# Redesigning a nanobody against a Vibrio DUF952 protein

The nanobody covers a patch of short helices and loops on a DUF952 domain-containing protein from Vibrio, where exposed hydrophobic side chains and backbone groups lie among charged residues. All structures here are predictions, and every effect on binding is computed from their interfaces rather than measured.

Target: MLYHLLTKDDYRKYESTEYYKPASFKNDGFIHLAYKEQVQKILDCFFVGVNEVYLLEIDINAVAQSLKDEPPAGIVDNGVLYPHLYSPLWKQAVVKTIRLVTDSAGALKANL

Starting nanobody: EVQLVESGGGQVETGGSLRLSCQASGSSFSYYNMAWFRQRPGKEREFVATIMPWDGSTTYGSSVKGRFTISRDNAKSTVYLQMNSLKPEDTAVYYCYASNLTSKSWGQGTQVTVSS

The predicted pose of the binder on its target:
């Protein structure tokens, strides 16, 4: 399974479309995805101070033809690759949506 | 890696405004999540605002929402915090913060003092 992380506002945009493109797609040419074990680090690094996040759980087989494991943008390659999707995200490829909210300590935990 | 230098702190009256700047040095500024934190006297460092690298989405701490605005200028490698309607409780050292998947960097901080 692959994961895509959305703020509440971005999740609203996702809900209204059959093929989703985050705003970053225009400049990057791909969608940032994550494997299960990478989700918590993305939360910790990029969702600082955010209290509500939506995880899209994506069937890897539904997107495999447009998927490429690459180094994260703007970082020296340390051998850790992240899945990049070189197409819009087809809504039918999403098998589950998980809503995360901060716990009593104010942390977002993926619990995957 | 990125190095961060804050500026624009100072003393201001209640109801006043200040604009903080954080100049980043190093490559890849446009790929960093940028944030402001503050440390009020006798308190732990707390979240103020963040701005996403990709789409410019912003998130604010509840105590500053509607009064503070974070922005970034990737061409100048600079992030800003516009602080309006300042209150004595906003008195703190304000820290710029940058993060990506491999590194986290803090500025040295700039003092903001809001007088009654």
């Amino acid at each position: 399974m692959l994961y895509h992380l959305l703020t509440k506002d971005d999740y609203r945009k996702y809900e209204s479309t059959e093929y989703y493109k985050p705003a970053s797609f225009k400049n990057d040419g791909f969608i940032h995805l994550a494997y299960k074990e990478q989700v918590q680090k993305i939360l910790d690094c990029f969702f600082v101070g955010v209290n509500e996040v939506y995880l899209l759980e994506i069937d890897i087989n539904a997107v495999a033809q447009s998927l490429k494991d690459e180094p994260p943008a703007g970082i020296v390659d340390n051998g850790v690759l992240y899945p990049h999707l070189y197409s819009p995200l087809w809504k039918q490829a999403v098998v589950k949506t998980i809503r995360l909210v901060t716990d009593s300590a104010g942390a977002l935990k993926a619990n995957l | 890696e990125v190095q961060l230098v804050e500026s624009g702190g100072g003393q201001v009256e209640t109801g006043g405004s200040l604009r903080l700047s954080c100049q980043a040095s190093g490559s890849s500024f446009s790929y960093y999540n940028m944030a402001w934190f503050r440390q009020r006297p006798g308190k732990e460092r707390e979240f103020v605002a963040t701005i996403m690298p990709w789409d410019g989405s912003t998130t604010y701490g509840s105590s500053v929402k509607g009064r503070f605005t974070i922005s970034r200028d990737n061409a100048k490698s600079t992030v800003y915090l516009q602080m309006n309607s300042l209150k004595p409780e906003d008195t703190a050292v304000y820290y710029c913060y940058a993060s990506n998947l491999t590194s986290k960097s803090w500025g040295q901080g700039t003092q903001v003092t809001v007088s009654s």

Numbering is sequential along each chain and follows no antibody scheme. Residues belong to the nanobody unless marked as the target's. Each candidate is made from, and compared with, the working design, meaning the best so far.

## Candidate 1: T50M

T50, in CDR2, only grazes target V48. With the longer, nonpolar methionine in its place, predicted binding is reduced, and the swap is dropped.

M50 rests against target V48, but W54 loses contact with target H32. Threonine's small, polar side chain may help hold CDR2 in position.

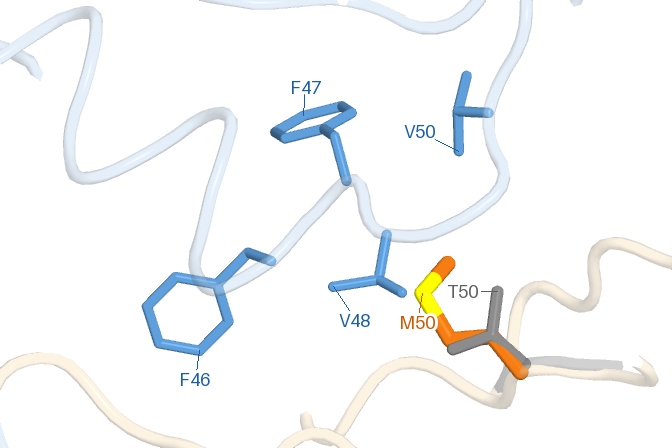
T50M beside target F46, F47, V48 and V50, with the old side chain gray, the new one orange and target residues blue. Dashes in these pictures mark polar contacts in a single prediction; the text goes by what most predictions agree on, which may be fewer bonds.

## Candidate 2: Y31H/N33D

Both swaps fall in CDR1, where Y31 lies against target A73 and G74 and N33 touches target F46. Predicted binding is sharply reduced, so neither is kept.

The nanobody can no longer be placed reliably on the target. A negative charge beside a phenyl ring could be costly, as could a smaller ring at position 31, but the effects cannot be separated.

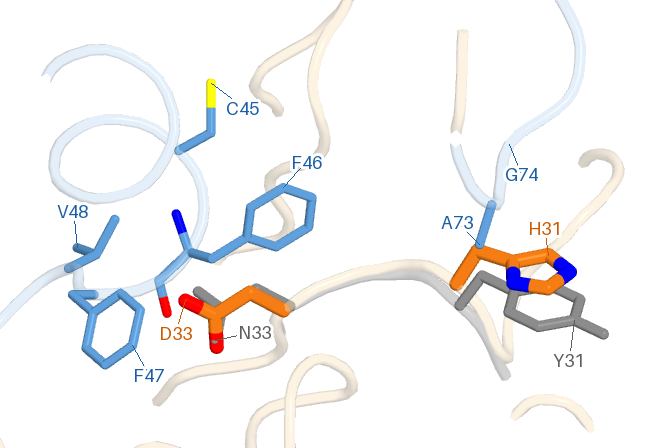
Y31H/N33D with target F46, A73 and G74.

## Candidate 3: S28T

S28, in CDR1, touches target G74 and hydrogen-bonds to its backbone. Threonine adds a methyl group and leaves predicted binding essentially unchanged. The working design retains serine.

T28 keeps the contact without the hydrogen bond, while D55 now reaches target A23. Either the bond contributes little or the new contact offsets its loss.

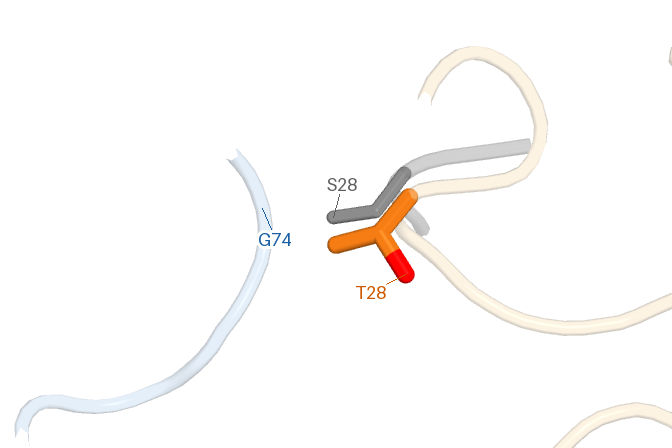
S28T next to target G74.

## Candidate 4: N100Y

N100, in CDR3, sits against target I75. Tyrosine here greatly reduces predicted binding and is discarded.

No dependable binding arrangement emerges. Although an aromatic ring can pair well with isoleucine, this part of the loop may rely on asparagine's particular size and polarity.

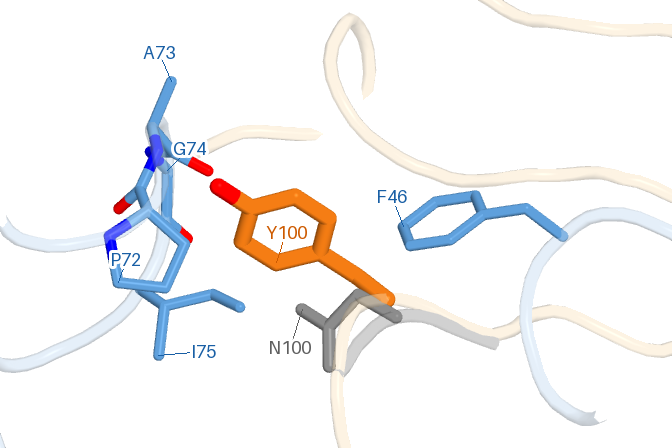
N100Y laid onto the working design's pose, near target F46, P72, A73, G74 and I75.

## Candidate 5: L101Y

L101, in CDR3, nestles among target I42, F46, P72, I75 and Y82, and its backbone hydrogen-bonds to target K41. Predicted binding is about the same with tyrosine, and leucine stays.

Y101 preserves the hydrogen bond and the contacts with target F46, P72 and Y82, but gives up target I42 and I75. Its broad ring may compensate by fitting against the target's proline and aromatic side chains.

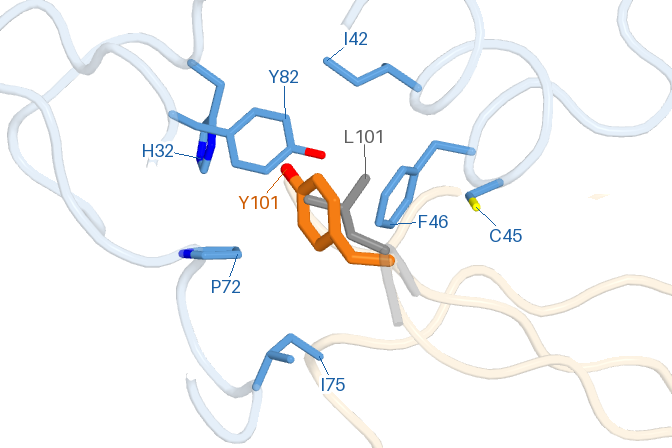
L101Y among target I42, F46, P72, I75 and Y82.

## Candidate 6: Y31M/M52I

Y31 covers target A73 and G74, while M52 in CDR2 contacts target F46 and F47. The pair brings a large reduction in predicted binding and is set aside.

The modelled complex is too uncertain to read. Losing the flat ring at position 31 or introducing a stiff, branched side chain at 52 could each be responsible.

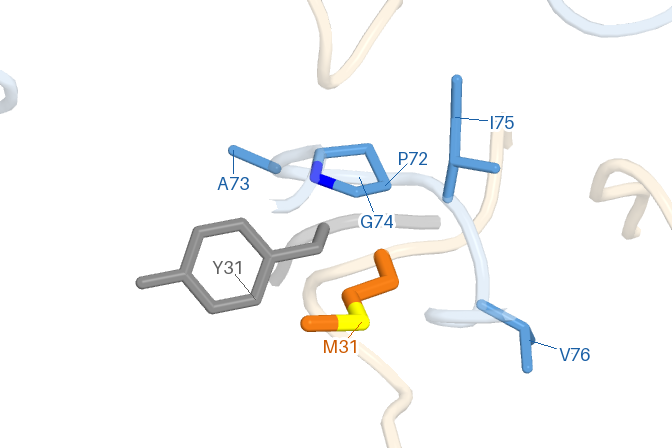
Y31M beside target P72, A73, G74 and I75.

## Candidate 7: Y31L/T59S

Here Y31, the partner of target A73 and G74, changes together with CDR2 residue T59, which touches target V50. Predicted binding is reduced, and the working design stands.

L31 keeps tyrosine's partners, but S59 only brushes target G49 and V50. A new hydrogen bond from S57 to target D10 is apparently insufficient compensation. Threonine's missing methyl group may matter, though leucine could share the blame.

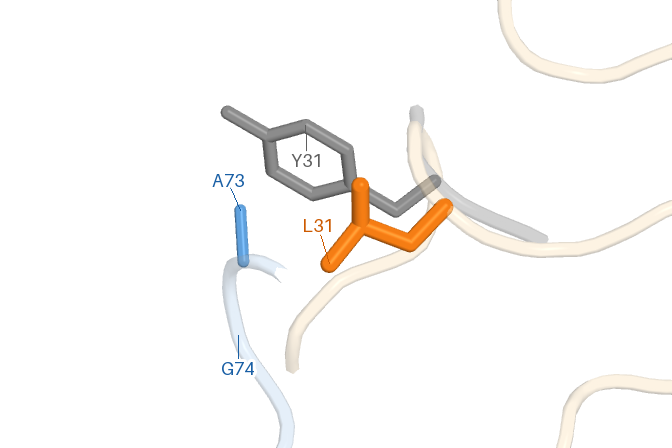
Y31L against target A73 and G74.

## Candidate 8: W54F/N100S

W54, in CDR2, spans target S24, H32 and F46, and N100 meets target I75. Shrinking both reduces predicted binding severely, so both are retained as they were.

The candidate has no trustworthy placement on the target. Phenylalanine offers less surface than tryptophan and serine lacks asparagine's amide, but which loss matters is unresolved.

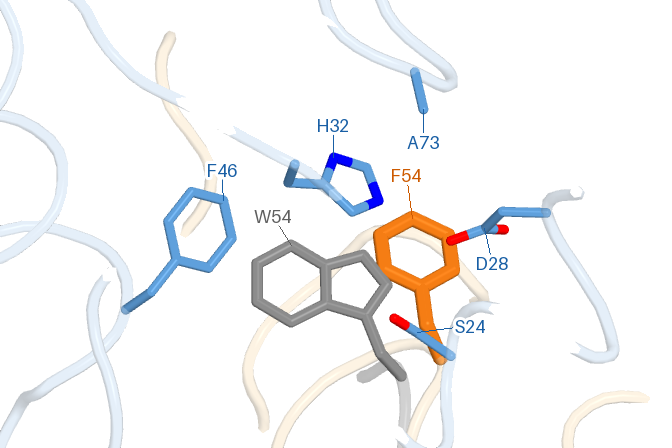
W54F with target S24, D28, H32 and F46.

## Candidate 9: N33L/T102V

N33 touches target F46, and T102 in CDR3 touches target I75. With these nonpolar replacements, predicted binding is improved, and the candidate becomes the working design.

L33 contacts target V48 as well as F46, while V102 stays against target I75. Each swap removes a polar group beside a hydrophobic partner, which probably makes the surface cheaper to bury. The gain belongs to the pair, since neither is tested alone.

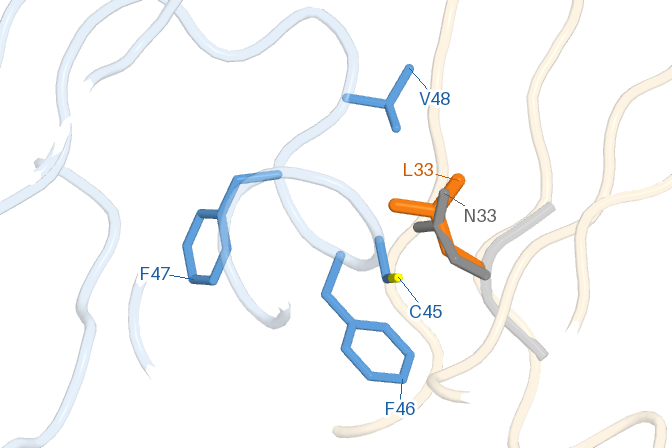
N33L beside target C45, F46, F47 and V48.

## Candidate 10: T50V

T50 has only a glancing contact with target V48, and valine exchanges its hydroxyl for a methyl group. Predicted binding is strongly reduced; threonine remains.

V50 is no better engaged, and contacts vanish between M52 and target F47 and between T59 and target V50. Since methionine also disturbs a CDR2 contact, the hydroxyl itself may support the local structure.

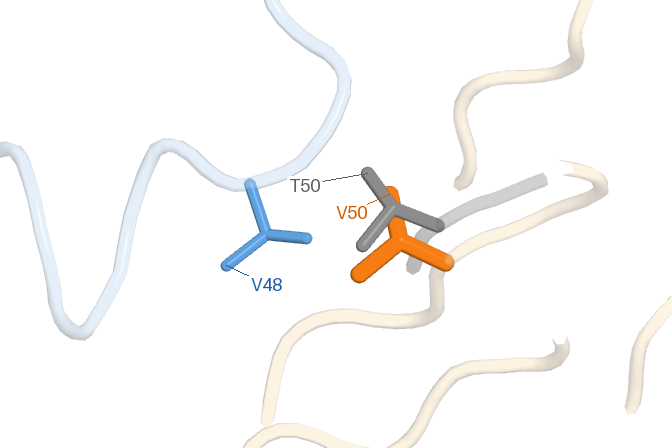
T50V near target V48.

## Candidate 11: S99Y

S99, in CDR3, lies against target C45 and hydrogen-bonds to its backbone. Tyrosine causes a steep reduction in predicted binding and is not carried forward.

The prediction settles on no reliable complex. Serine probably suits this close approach to the target backbone, where a larger side chain would struggle to fit and bond.

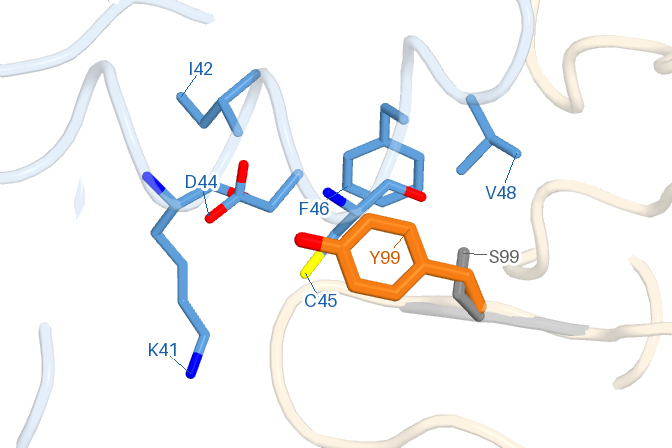
S99Y laid onto the working design's pose, with target D44, C45, F46 and V48.

## Candidate 12: Y97G

Y97, at the base of CDR3, contacts target V48 in the working design. Removing its side chain reduces predicted binding, so tyrosine is kept.

G97 makes no consistent contact with the target, although K104 gains a hydrogen bond to the backbone of target D44. Glycine likely leaves target V48 less covered and may loosen the base of the loop.

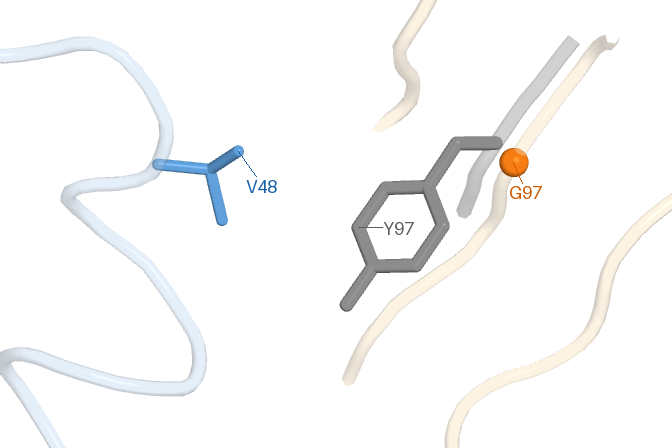
Y97G next to target V48.

## Candidate 13: M52R

M52 rests on target F46 and F47. Arginine, also long and flexible but positively charged, improves predicted binding and joins N33L/T102V in the working design.

R52 touches target F46 but not target F47, and L101 loses contact with target I42, so the contacts do not explain the gain. An attraction between arginine's charge and the aromatic ring is one unconfirmed possibility.

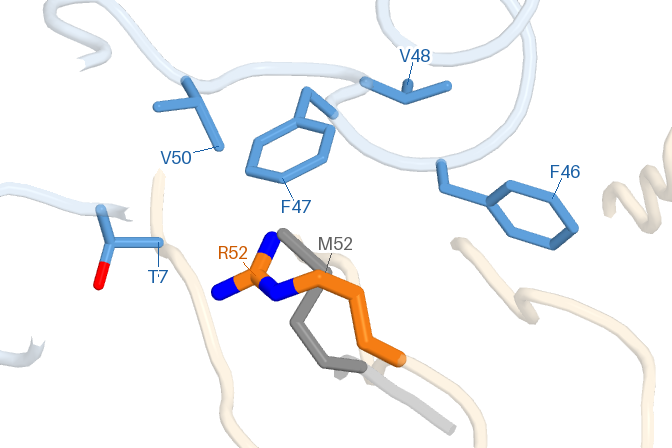
M52R with target T7, F46, F47, V48 and V50.

## Candidate 14: L33G/S99L

L33 covers target F46 and V48, while S99 hydrogen-bonds to the backbone of target C45. Predicted binding is much reduced, and the pair is dropped.

G33 scarcely reaches target F46, and L99 touches target C45 without the hydrogen bond. L101 also shifts, regaining target I42 but losing target I75. Both the lost hydrophobic cover and the lost bond are plausible causes.

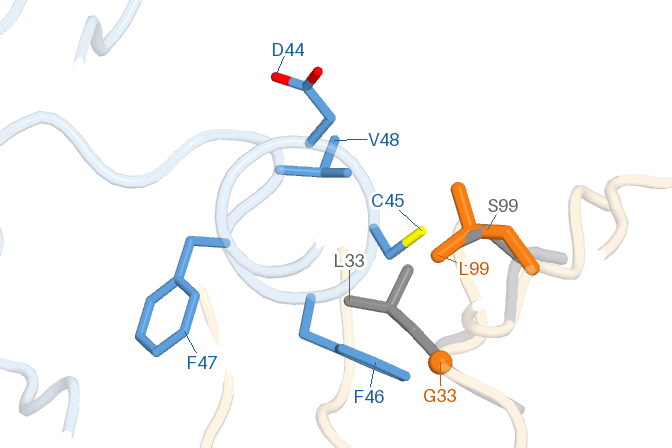
L33G/S99L around target D44, C45, F46, F47 and V48.

## Candidate 15: R52H/L101I

R52 contacts target F46. L101 now lies among target C45, F46, P72, I75 and Y82, with its backbone bonded to target K41. Together these swaps reduce predicted binding markedly, leaving the working design as it is.

H52 touches target F47 and hydrogen-bonds to the backbone of target F46, and T50 bonds to the backbone of target V48. I101 keeps its backbone bond but trades contacts with target C45 and I75 for target K41 and I42. The result is not clearly explained, but extra hydrogen bonds evidently do not guarantee a better predicted interface.

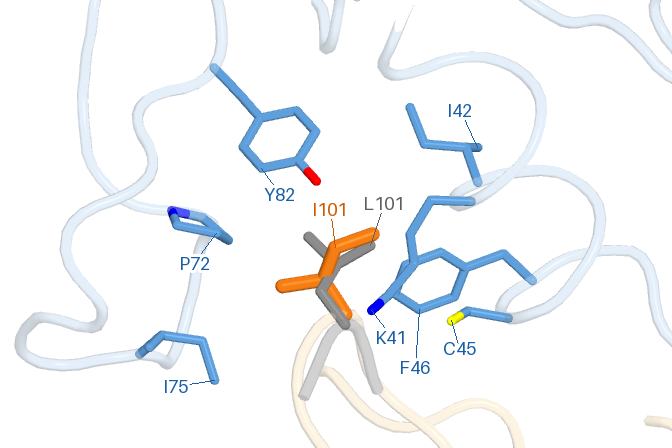
L101I among target K41, I42, C45, F46, P72, I75 and Y82.

## Candidate 16: Y31W/N100V

Y31 lies along target A73 and G74, with N100 against neighboring target I75. The reduction in predicted binding is large, and neither swap is adopted.

W31 and V100 keep the same partners, so the contacts offer no explanation. Subtler changes in fit or loop shape may be involved.

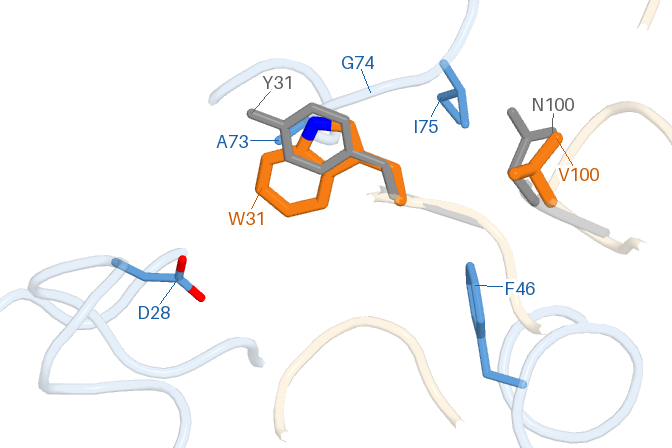
Y31W/N100V with target F46, A73, G74 and I75.

## The final design and what the target favors

The best design overall is candidate 13, carrying N33L/M52R/T102V. Its modelled interface is confident, and its predicted binding is greatly improved over the start.

Final nanobody: EVQLVESGGGQVETGGSLRLSCQASGSSFSYYLMAWFRQRPGKEREFVATIRPWDGSTTYGSSVKGRFTISRDNAKSTVYLQMNSLKPEDTAVYYCYASNLVSKSWGQGTQVTVSS

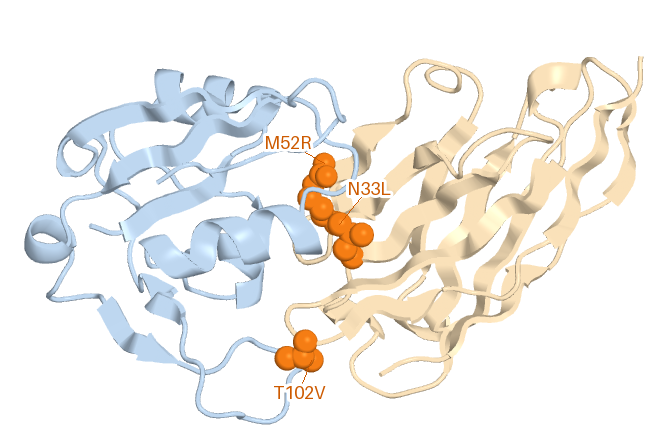
The final complex, with the target pale blue, the nanobody pale orange and the side chains that differ from the start as orange spheres.

The predictions favor a binder that surrounds target F46 and V48. L33 touches both, R52, P53, W54 and L101 gather around target F46, and framework residues F37 and F47 cover target V48. Nonpolar side chains at 33 and 102, the latter against target I75, are favored as a pair, and arginine is preferred to methionine at 52. Position 101 accepts leucine or tyrosine, with its backbone bonded to target K41.

Elsewhere, the predictions favor small hydroxyl-bearing residues: serine at 99 for the backbone of target C45, threonine at 50, and either one at 28. N100 and Y31 are best retained along the target's A73–I75 loop, as are W54 and T59, although the evidence for 31, 54 and 59 comes only from paired swaps.

The changes to avoid are bulk at 99, tyrosine at 100, loss of the hydroxyl at 50 and removal of the side chain at 97. Added hydrophobicity is therefore favored only at selected positions, with the small polar residues nearby left in place.